# Nanobody variants against bacterial 8-oxo-dGTP diphosphatase

The target is a bacterial 8-oxo-dGTP diphosphatase.

Target sequence: MKHTGTSIIFHNSKQQVLLMLRDNIPTIPYPGMWDLPGGHVEPGETPAECIAREMMEEIEINVEGCTLFRSYDFSDRTEYVFLKQAELNIEEIVLHEGEMLRWFSRSDVENTELAYGFNLVVSDFFAALNP

Starting nanobody, with both chains numbered sequentially: EVQLVESGGGLVQPGGSLTLSCAASGFTFSDYGMAWYRQAPGKKRELVAYIFSSGFTFYMKSVKGRFTISRDNAKNSVYLQMNSLRAEDTAVYYCAASSADTQKKYWGQGTLVTVSS

Predicted starting complex, target first:
Amino acid sequence: MKHTGTSIIFHNSKQQVLLMLRDNIPTIPYPGMWDLPGGHVEPGETPAECIAREMMEEIEINVEGCTLFRSYDFSDRTEYVFLKQAELNIEEIVLHEGEMLRWFSRSDVENTELAYGFNLVVSDFFAALNP
Amino acid sequence: EVQLVESGGGLVQPGGSLTLSCAASGFTFSDYGMAWYRQAPGKKRELVAYIFSSGFTFYMKSVKGRFTISRDNAKNSVYLQMNSLRAEDTAVYYCAASSADTQKKYWGQGTLVTVSS
């Protein structure tokens, strides 16, 4: 049964995107891989409400003003991907999930296998940014 | 200058109720998310509840169903209604402000809530 997911691409003035390193434990999917922040939509929640809740829960960041980039229909889920331009200082972020956050350039992402098929999503973002 | 001034803290018995208030100045209040944090002795400051500028709310699991955050943009104020209080709710409660556009939080000085017999 497919679920509905949300994720967010934070991007900065240096054309970098924010990724989250997943815990490296064997009992979860994609252990130790880089991922987009996000989570599952709960019953009664819109995708926009979900990403706001998830970002407050995961990193205590208010993402009001984010915009929908695209929805993706993967085999296991429909994924709503949001965008937010932000100059986040990782040292000031309270991280409640995952091992760490890092800013990635386009070339960094090209050399990194991301969780959940997100290479496609981030590649689409960079193509849209510089068509 | 940003100012956040909390009030309403005090001593209350377990199962009791208390309302905290925070008066804000020095910024466009309606553009900001507002939060309550708390810090118990020897513990890290932790988020309790958040209210977005849109009015959407978020609660940490430990308080969901017992606490209600609300805002009054006309009075530049945010409130925390605390019901069914427990001893583990004892802490200094801080009002905080943030916007989606900034990376900094602004903090009040705190108000002490003590839940004990």
């Amino acid at each position: 049964m497919k679920h509905t997911g949300t994720s967010i691409i934070f991007h900065n003035s240096k054309q970098q995107v924010l990724l989250m390193l997943r815990d490296n434990i064997p009992t979860i999917p994609y252990p130790g891989m880089w991922d987009l922040p996000g989570g599952h939509v709960e019953p009664g929640e819109t995708p926009a409400e979900c990403i706001a809740r998830e970002m407050m829960e995961e990193i205590e960041i208010n993402v009001e003003g984010c915009t929908l980039f695209r929805s993706y229909d993967f085999s296991d889920r429909t994924e709503y991907v949001f965008l937010k331009q932000a100059e986040l200082n990782i040292e000031e972020i309270v991280l409640h999930e995952g091992e760490m956050l890092r800013w990635f350039s386009r070339s960094d992402v090209e050399n990194t296998e991301l969780a959940y098929g997100f290479n496609l999503v981030v590649s689409d973002f960079f193509a849209a940014l510089n068509p | 200058e940003v100012q956040l001034v909390e009030s309403g803290g005090g001593l209350v018995q377990p199962g009791g109720s208390l309302t905290l208030s925070c008066a804000a100045s020095g910024f466009t209040f309606s553009d900001y998310g507002m939060a309550w944090y708390r810090q118990a002795p020897g513990k890290k400051r932790e988020l309790v509840a958040y209210i977005f500028s849109s009015g959407f709310t978020f609660y940490m699991k430990s308080v969901k169903g017992r606490f209600t955050i609300s805002r009054d943009n006309a009075k530049n104020s945010v409130y925390l209604q605390m019901n069914s209080l427990r001893a583990e709710d004892t802490a200094v409660y801080y009002c905080a402000a943030s916007s989606a556009d900034t990376q900094k939080k602004y903090w009040g000085q705190g108000t002490l809530v003590t839940v004990s017999s």

Every structure and every change in binding described here comes from computation, and none has been measured.

## G33R/A100K/Q103S

What happens when the binder takes arginine at Gly33 in CDR1, along with lysine at Ala100 and serine at Gln103 in CDR3? The mutant is predicted to bind far more weakly, and the start remains the working design.

Originally, Gly33 grazes the target's Asn62, Ala100 rests against its Asn62 and Glu64, and Gln103 meets its Leu88. The mutant cannot be placed reliably. Long side chains may crowd sites that held small ones, but no single replacement can be blamed.

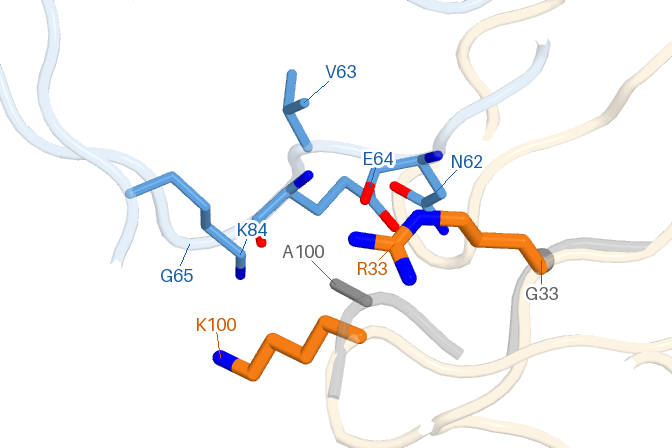
A100K and G33R laid onto the earlier pose near target Asn62, Glu64 and Lys84, with old side chains gray, new ones orange and target residues blue. Only one of the repeated predictions is pictured each time, with dashes for its possible hydrogen bonds; some don't hold up in repeat predictions, and the text doesn't count them.

## Y50P/S54T/S98A

How does the binder fare with proline at 50 and threonine at 54 in CDR2, plus alanine at 98 in CDR3? It ranks better, and all three replacements enter the working design.

Tyr50 lay against target Met56 and hydrogen-bonded to target Asn62, whereas Pro50 only brushes Met56. Thr54 gives up serine's hydrogen bonds to target Glu64. The backbone of Ala98, however, now bonds to Asn62. Removing the tyrosine ring may let that asparagine settle against CDR3, though the effects are not separated here.

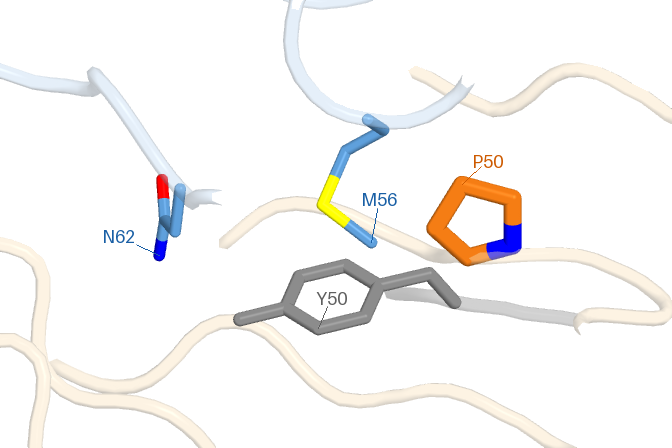
Y50P beside target Met56 and Asn62.

## S53Y

Does tyrosine in place of Ser53 in the binder's CDR2 make a difference? The predicted binding is about the same, so serine stays.

Serine's side-chain hydrogen bond to target Glu64 gives way to packing against that residue, while the backbone bond survives. One kind of contact may offset the other.

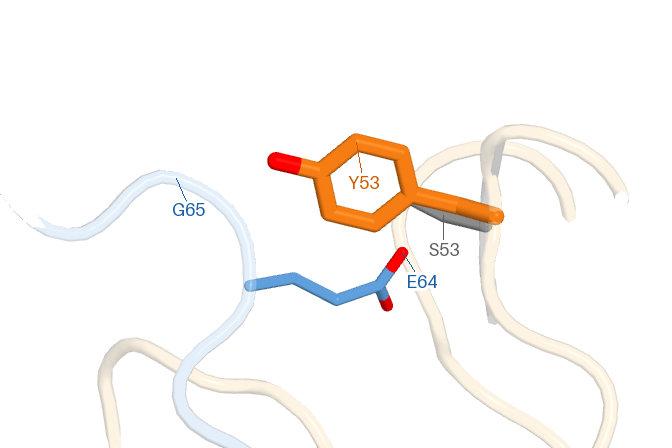
S53Y with target Glu64 and Gly65.

## F56S/F58Y/S99L

What if the binder's CDR2 phenylalanines, 56 and 58, become serine and tyrosine while Ser99 in CDR3 becomes leucine? The result is a large predicted loss, and the mutant is set aside.

Phe56 covered target Glu49 and Arg53, but Ser56 hardly reaches Glu49. Phe58 spanned target Arg53, Met56 and Glu57, and Tyr58 keeps only Arg53. Leu99, like serine, makes little contact. Elsewhere, binder Tyr37 loses its hydrogen bond to target Glu60. New contacts, including a salt bridge from binder Asp101 to target Lys84, apparently cannot make up for the reduced aromatic packing.

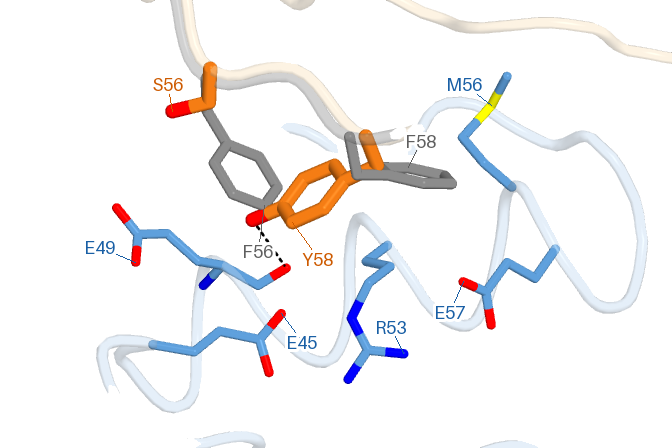
F58Y and F56S near target Glu49, Arg53, Met56 and Glu57.

## G33N/F52N/A100H

What comes of asparagines at Gly33 and Phe52 with histidine at Ala100, one replacement in each CDR? This mutant scores far below the working design and is dropped.

Binder Phe52 had nestled among target Ala52, Met56, Asn62 and Glu64, and the backbone of binder Ala100 bonded to target Lys84. No dependable binding arrangement emerges afterward. Loss of the ring and crowding at the two small positions are both plausible causes.

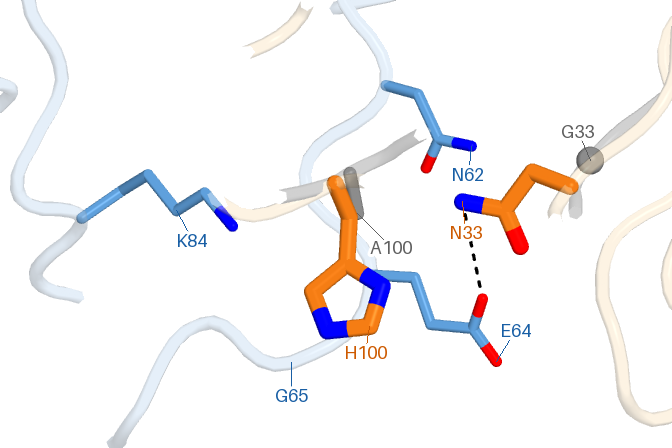
A100H and G33N around target Asn62, Glu64 and Lys84.

## F52Y

How does adding just a hydroxyl to Phe52 in the binder's CDR2 turn out? It is predicted to be harmful, so phenylalanine is retained.

Tyr52 gains a hydrogen bond to the backbone of target Ala52 and still lies against the target's Ala52, Met56 and Glu64, though no longer its Asn62. Burying a hydroxyl means stripping water from it, which may cost more than the new bond returns.

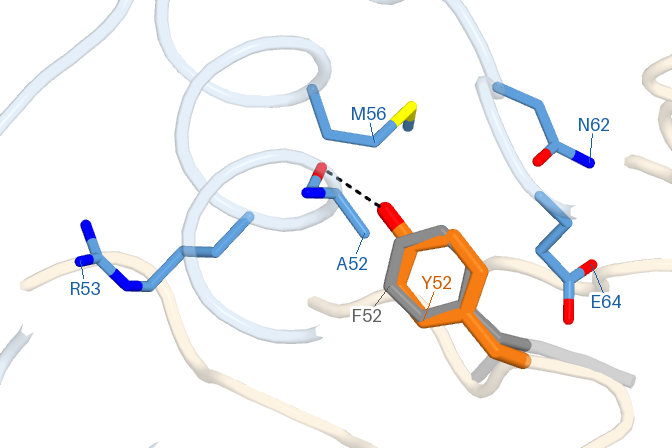
F52Y among target Ala52, Met56, Asn62 and Glu64.

## F58D

What does aspartate do in place of the binder's Phe58? Predicted binding becomes far weaker, and the working design is unchanged.

The ring had stretched across Arg53, Met56 and Glu57 of a target helix, and the mutant's placement is uncertain. Aspartate offers little nonpolar surface and brings negative charge to an acidic patch, either of which could account for the loss.

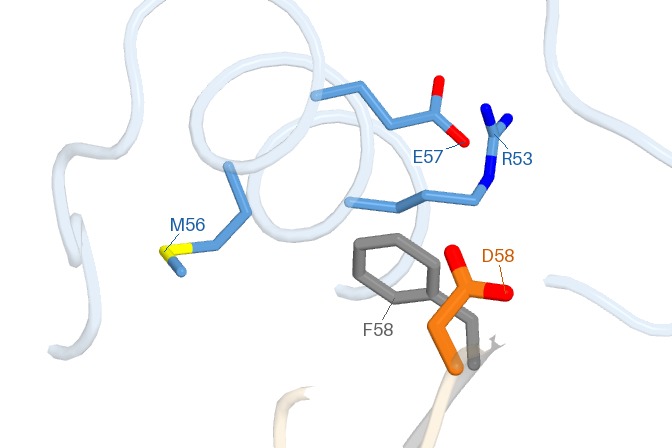
F58D laid onto the earlier pose, with target Arg53, Met56 and Glu57.

## T54S

And if Thr54 in the binder's CDR2 returns to serine? This is a predicted gain, and Ser54 is carried forward alongside Pro50 and Ala98.

Threonine only skimmed target Glu64, whereas serine hydrogen-bonds to it through backbone and side chain. Both have a hydroxyl, so threonine's extra methyl probably disturbs the fit. The earlier triple replacement thus seems to have gained despite S54T.

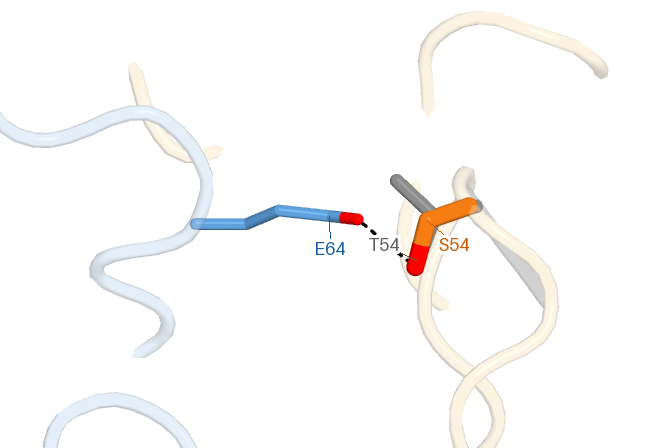
T54S next to target Glu64.

## G33N/S54G/D101Y

Where does a binder with asparagine at 33, glycine at 54 and tyrosine at CDR3 position 101 rank? It ranks far worse, and none of these replacements is kept.

Gly33 and Asp101 had only glancing contact with target Asn62 and Lys84, respectively, while Ser54 bonded to target Glu64. The mutant yields no trustworthy complex. Glycine removes a useful hydroxyl, and Asn33 may lack room, but their shares are unknown.

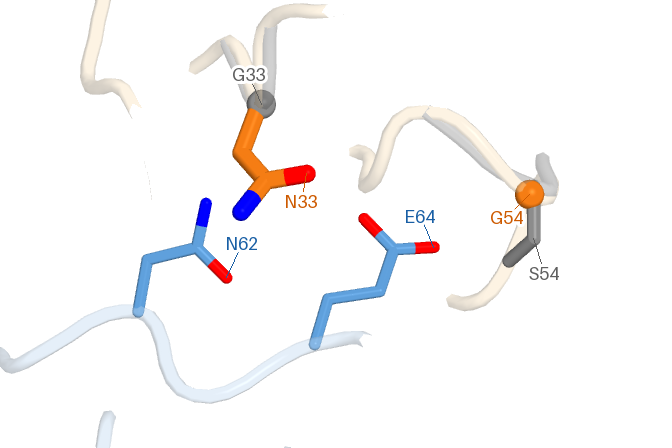
G33N and S54G laid onto the earlier pose, beside target Asn62 and Glu64.

## Q103V

What is the effect of valine at Gln103 in the binder's CDR3? It is predicted to be harmless but no help, and glutamine remains.

Valine preserves the contact with target Leu88 but cannot make glutamine's hydrogen bond to the backbone of target Asn62. Binder Ala100 also slips off Asn62. These contacts may contribute little, or a nonpolar neighbor for the leucine may compensate.

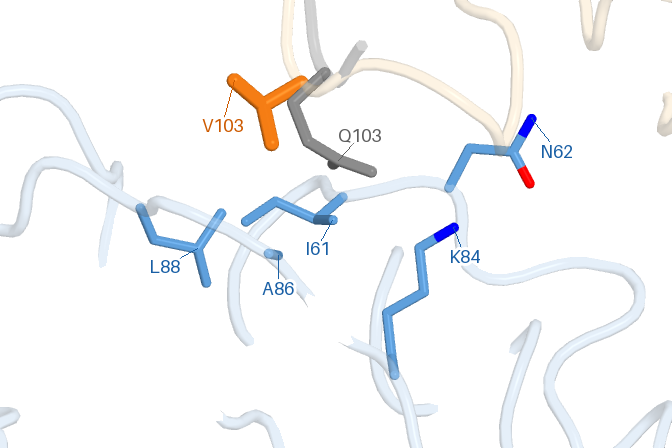
Q103V near target Ile61, Asn62 and Leu88.

## S53F

How does phenylalanine compare with the binder's Ser53? The two score about level, and the working design keeps serine.

Like tyrosine, Phe53 leans on target Glu64, losing the side-chain hydrogen bond while retaining the backbone one. All three residues share that backbone bond, which may explain this position's tolerance.

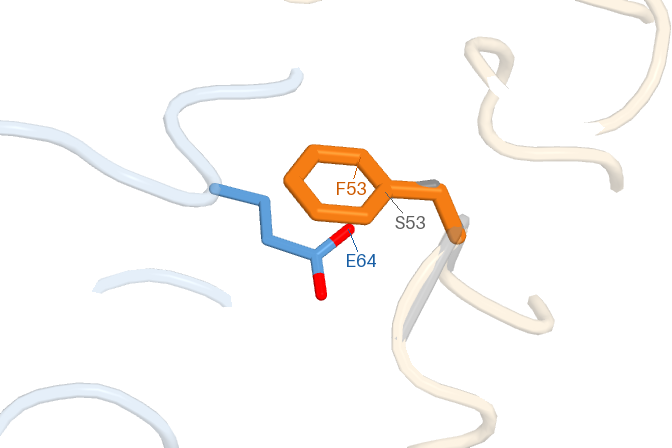
S53F alongside target Glu64.

## F52Y with Ser54

What does tyrosine at binder position 52 do now that position 54 is serine? The mutant is predicted to bind much more weakly, so Phe52 stays.

Tyr52 keeps phenylalanine's packing partners, target Ala52, Met56, Asn62 and Glu64, and again bonds to the Ala52 backbone. The contacts alone do not explain the loss. A penalty for burying the hydroxyl would fit both tyrosine mutants.

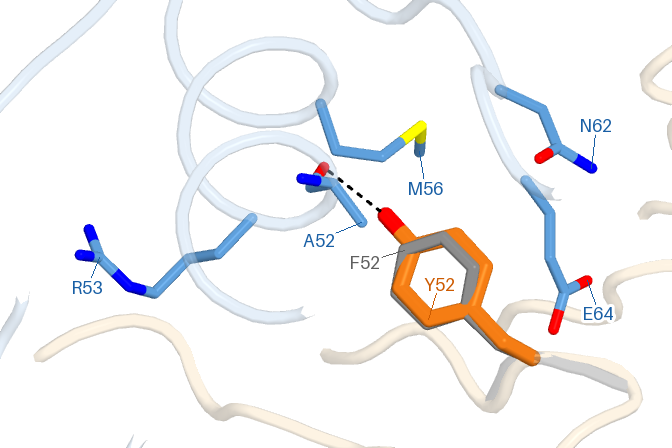
F52Y surrounded by target Ala52, Arg53, Met56, Asn62 and Glu64.

## A98Q

What follows from lengthening Ala98 in the binder's CDR3 to glutamine? The mutant is predicted to bind more tightly and becomes the working design.

Gln98 retains alanine's backbone hydrogen bond to target Asn62, adds packing there, and bonds to the backbone of target Glu60, which binder Lys105 releases. Binder Gln103 also settles against target Ile61 and Asn62. Glutamine's reach and amide tip seem well suited to the backbone of this target loop.

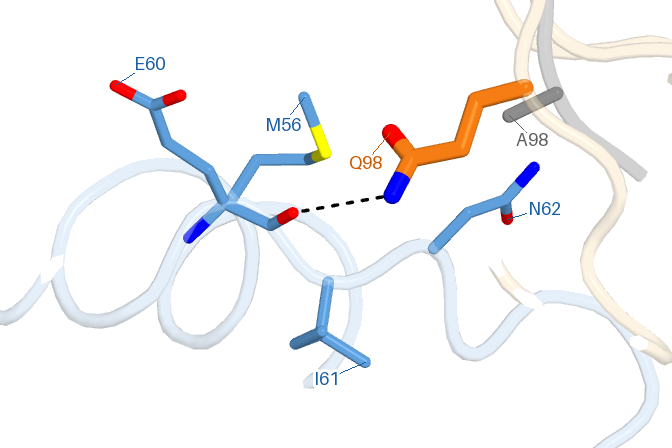
A98Q with target Glu60, Ile61 and Asn62.

## F52R/F56Y/Q103W

How do arginine at 52, tyrosine at 56 and tryptophan at 103 act together in the binder? They bring a large predicted loss and are not adopted.

Arg52 lacks phenylalanine's packing against target Met56 and Asn62, and binder Ser54 lets go of target Glu64. Tyr56 leaves target Arg53 but bonds to the target's Glu45 and Glu49 backbone. Trp103 extends glutamine's contacts to target Lys84, Ala86 and Leu88. The disruption around CDR2 probably outweighs these additions, although no replacement is isolated.

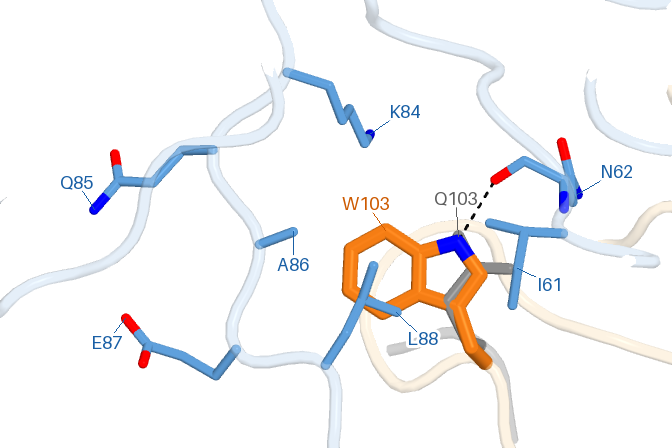
Q103W amid target Ile61, Asn62, Lys84, Ala86 and Leu88.

## Q98V

How does valine compare with the binder's Gln98? It scores below glutamine, which stays in place.

Val98 keeps the packing and backbone hydrogen bond at target Asn62 but has no amide for the backbone of target Glu60. Binder Ser54 also loses its side-chain bond to target Glu64, while binder Tyr37 gains one to Glu60. With alanine and valine both behind glutamine, the polar tip appears to matter.

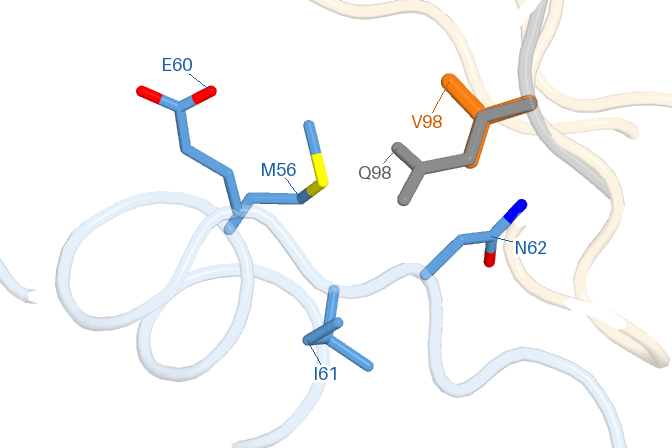
Q98V beside target Glu60, Ile61 and Asn62.

## F58D with Gln98

What does aspartate at binder position 58 do with Gln98 present? The mutant ranks worse, and Phe58 is kept.

Asp58 still meets target Arg53, but it loses target Met56 and sits close to the like charge of target Glu57. Binder Phe52 and Phe56 also lose packing on target Asn62 and Arg53, respectively. Repulsion and reduced nonpolar contact could explain both aspartate mutants.

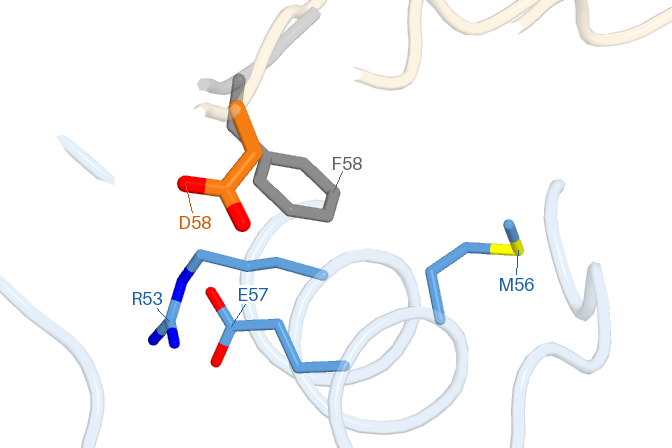
F58D near target Arg53, Met56 and Glu57.

## A100S

Does serine at Ala100 in the binder's CDR3 change anything? Predicted binding is essentially unchanged, so alanine stays.

Ser100 still touches target Asn62 and bonds through its backbone to target Lys84. It exchanges packing on target Glu64 for a hydrogen bond to that residue's backbone, while binder Lys105 takes over from Gln98 at the backbone of target Glu60. These and other small shifts seem to cancel.

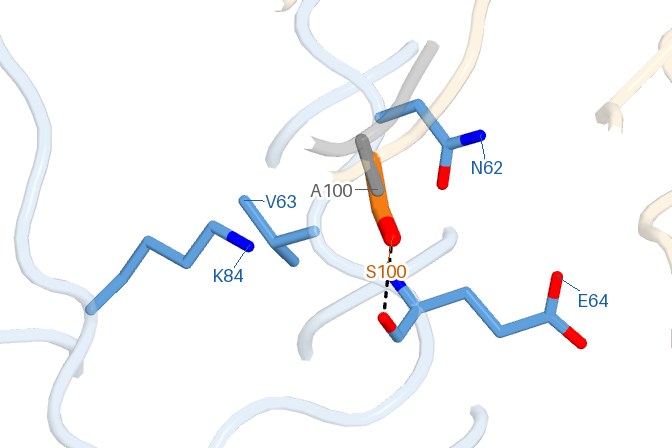
A100S with target Asn62, Glu64 and Lys84.

## The resulting design: Y50P/S98Q

The best design overall differs from the start by Y50P/S98Q and is predicted to bind far more tightly.

Final sequence: EVQLVESGGGLVQPGGSLTLSCAASGFTFSDYGMAWYRQAPGKKRELVAPIFSSGFTFYMKSVKGRFTISRDNAKNSVYLQMNSLRAEDTAVYYCAAQSADTQKKYWGQGTLVTVSS

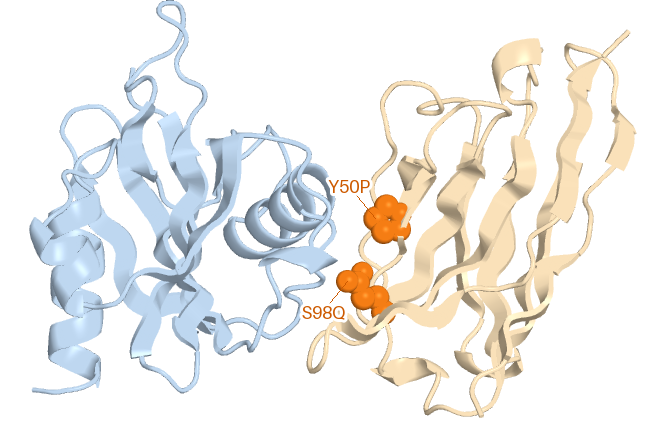
The whole final complex, with the target pale blue, the binder pale orange and the Y50P/S98Q side chains as orange spheres.

## What this target wants from a binder

The predictions favor phenylalanines at binder positions 52, 56 and 58, covering the target helix from Glu49 to Glu57, with framework Leu47 also against target Met56. The evidence is firmest at 52 and 58, since 56 changes only in combinations.

Along the target loop from Glu60 to Glu64, they favor well-placed polar groups: serine at binder position 54 for Glu64, and glutamine at 98 for Asn62 and the Glu60 backbone. Binder Tyr37 and Lys105 add packing and a salt bridge at Glu60. Pro50 belongs to the favored combination but is never tested alone. The binder tolerates aromatic rings at 53, serine at 100 and valine at 103, with no predicted gain.

The predictions argue against tyrosine at binder position 52, aspartate at 58, threonine at 54 and valine in place of Gln98. Keeping Gly33 is prudent, as every mutant that enlarges it ranks far worse, although each carries other replacements too. Extra hydrogen bonds elsewhere do not appear to compensate for disturbing the CDR2 phenylalanines.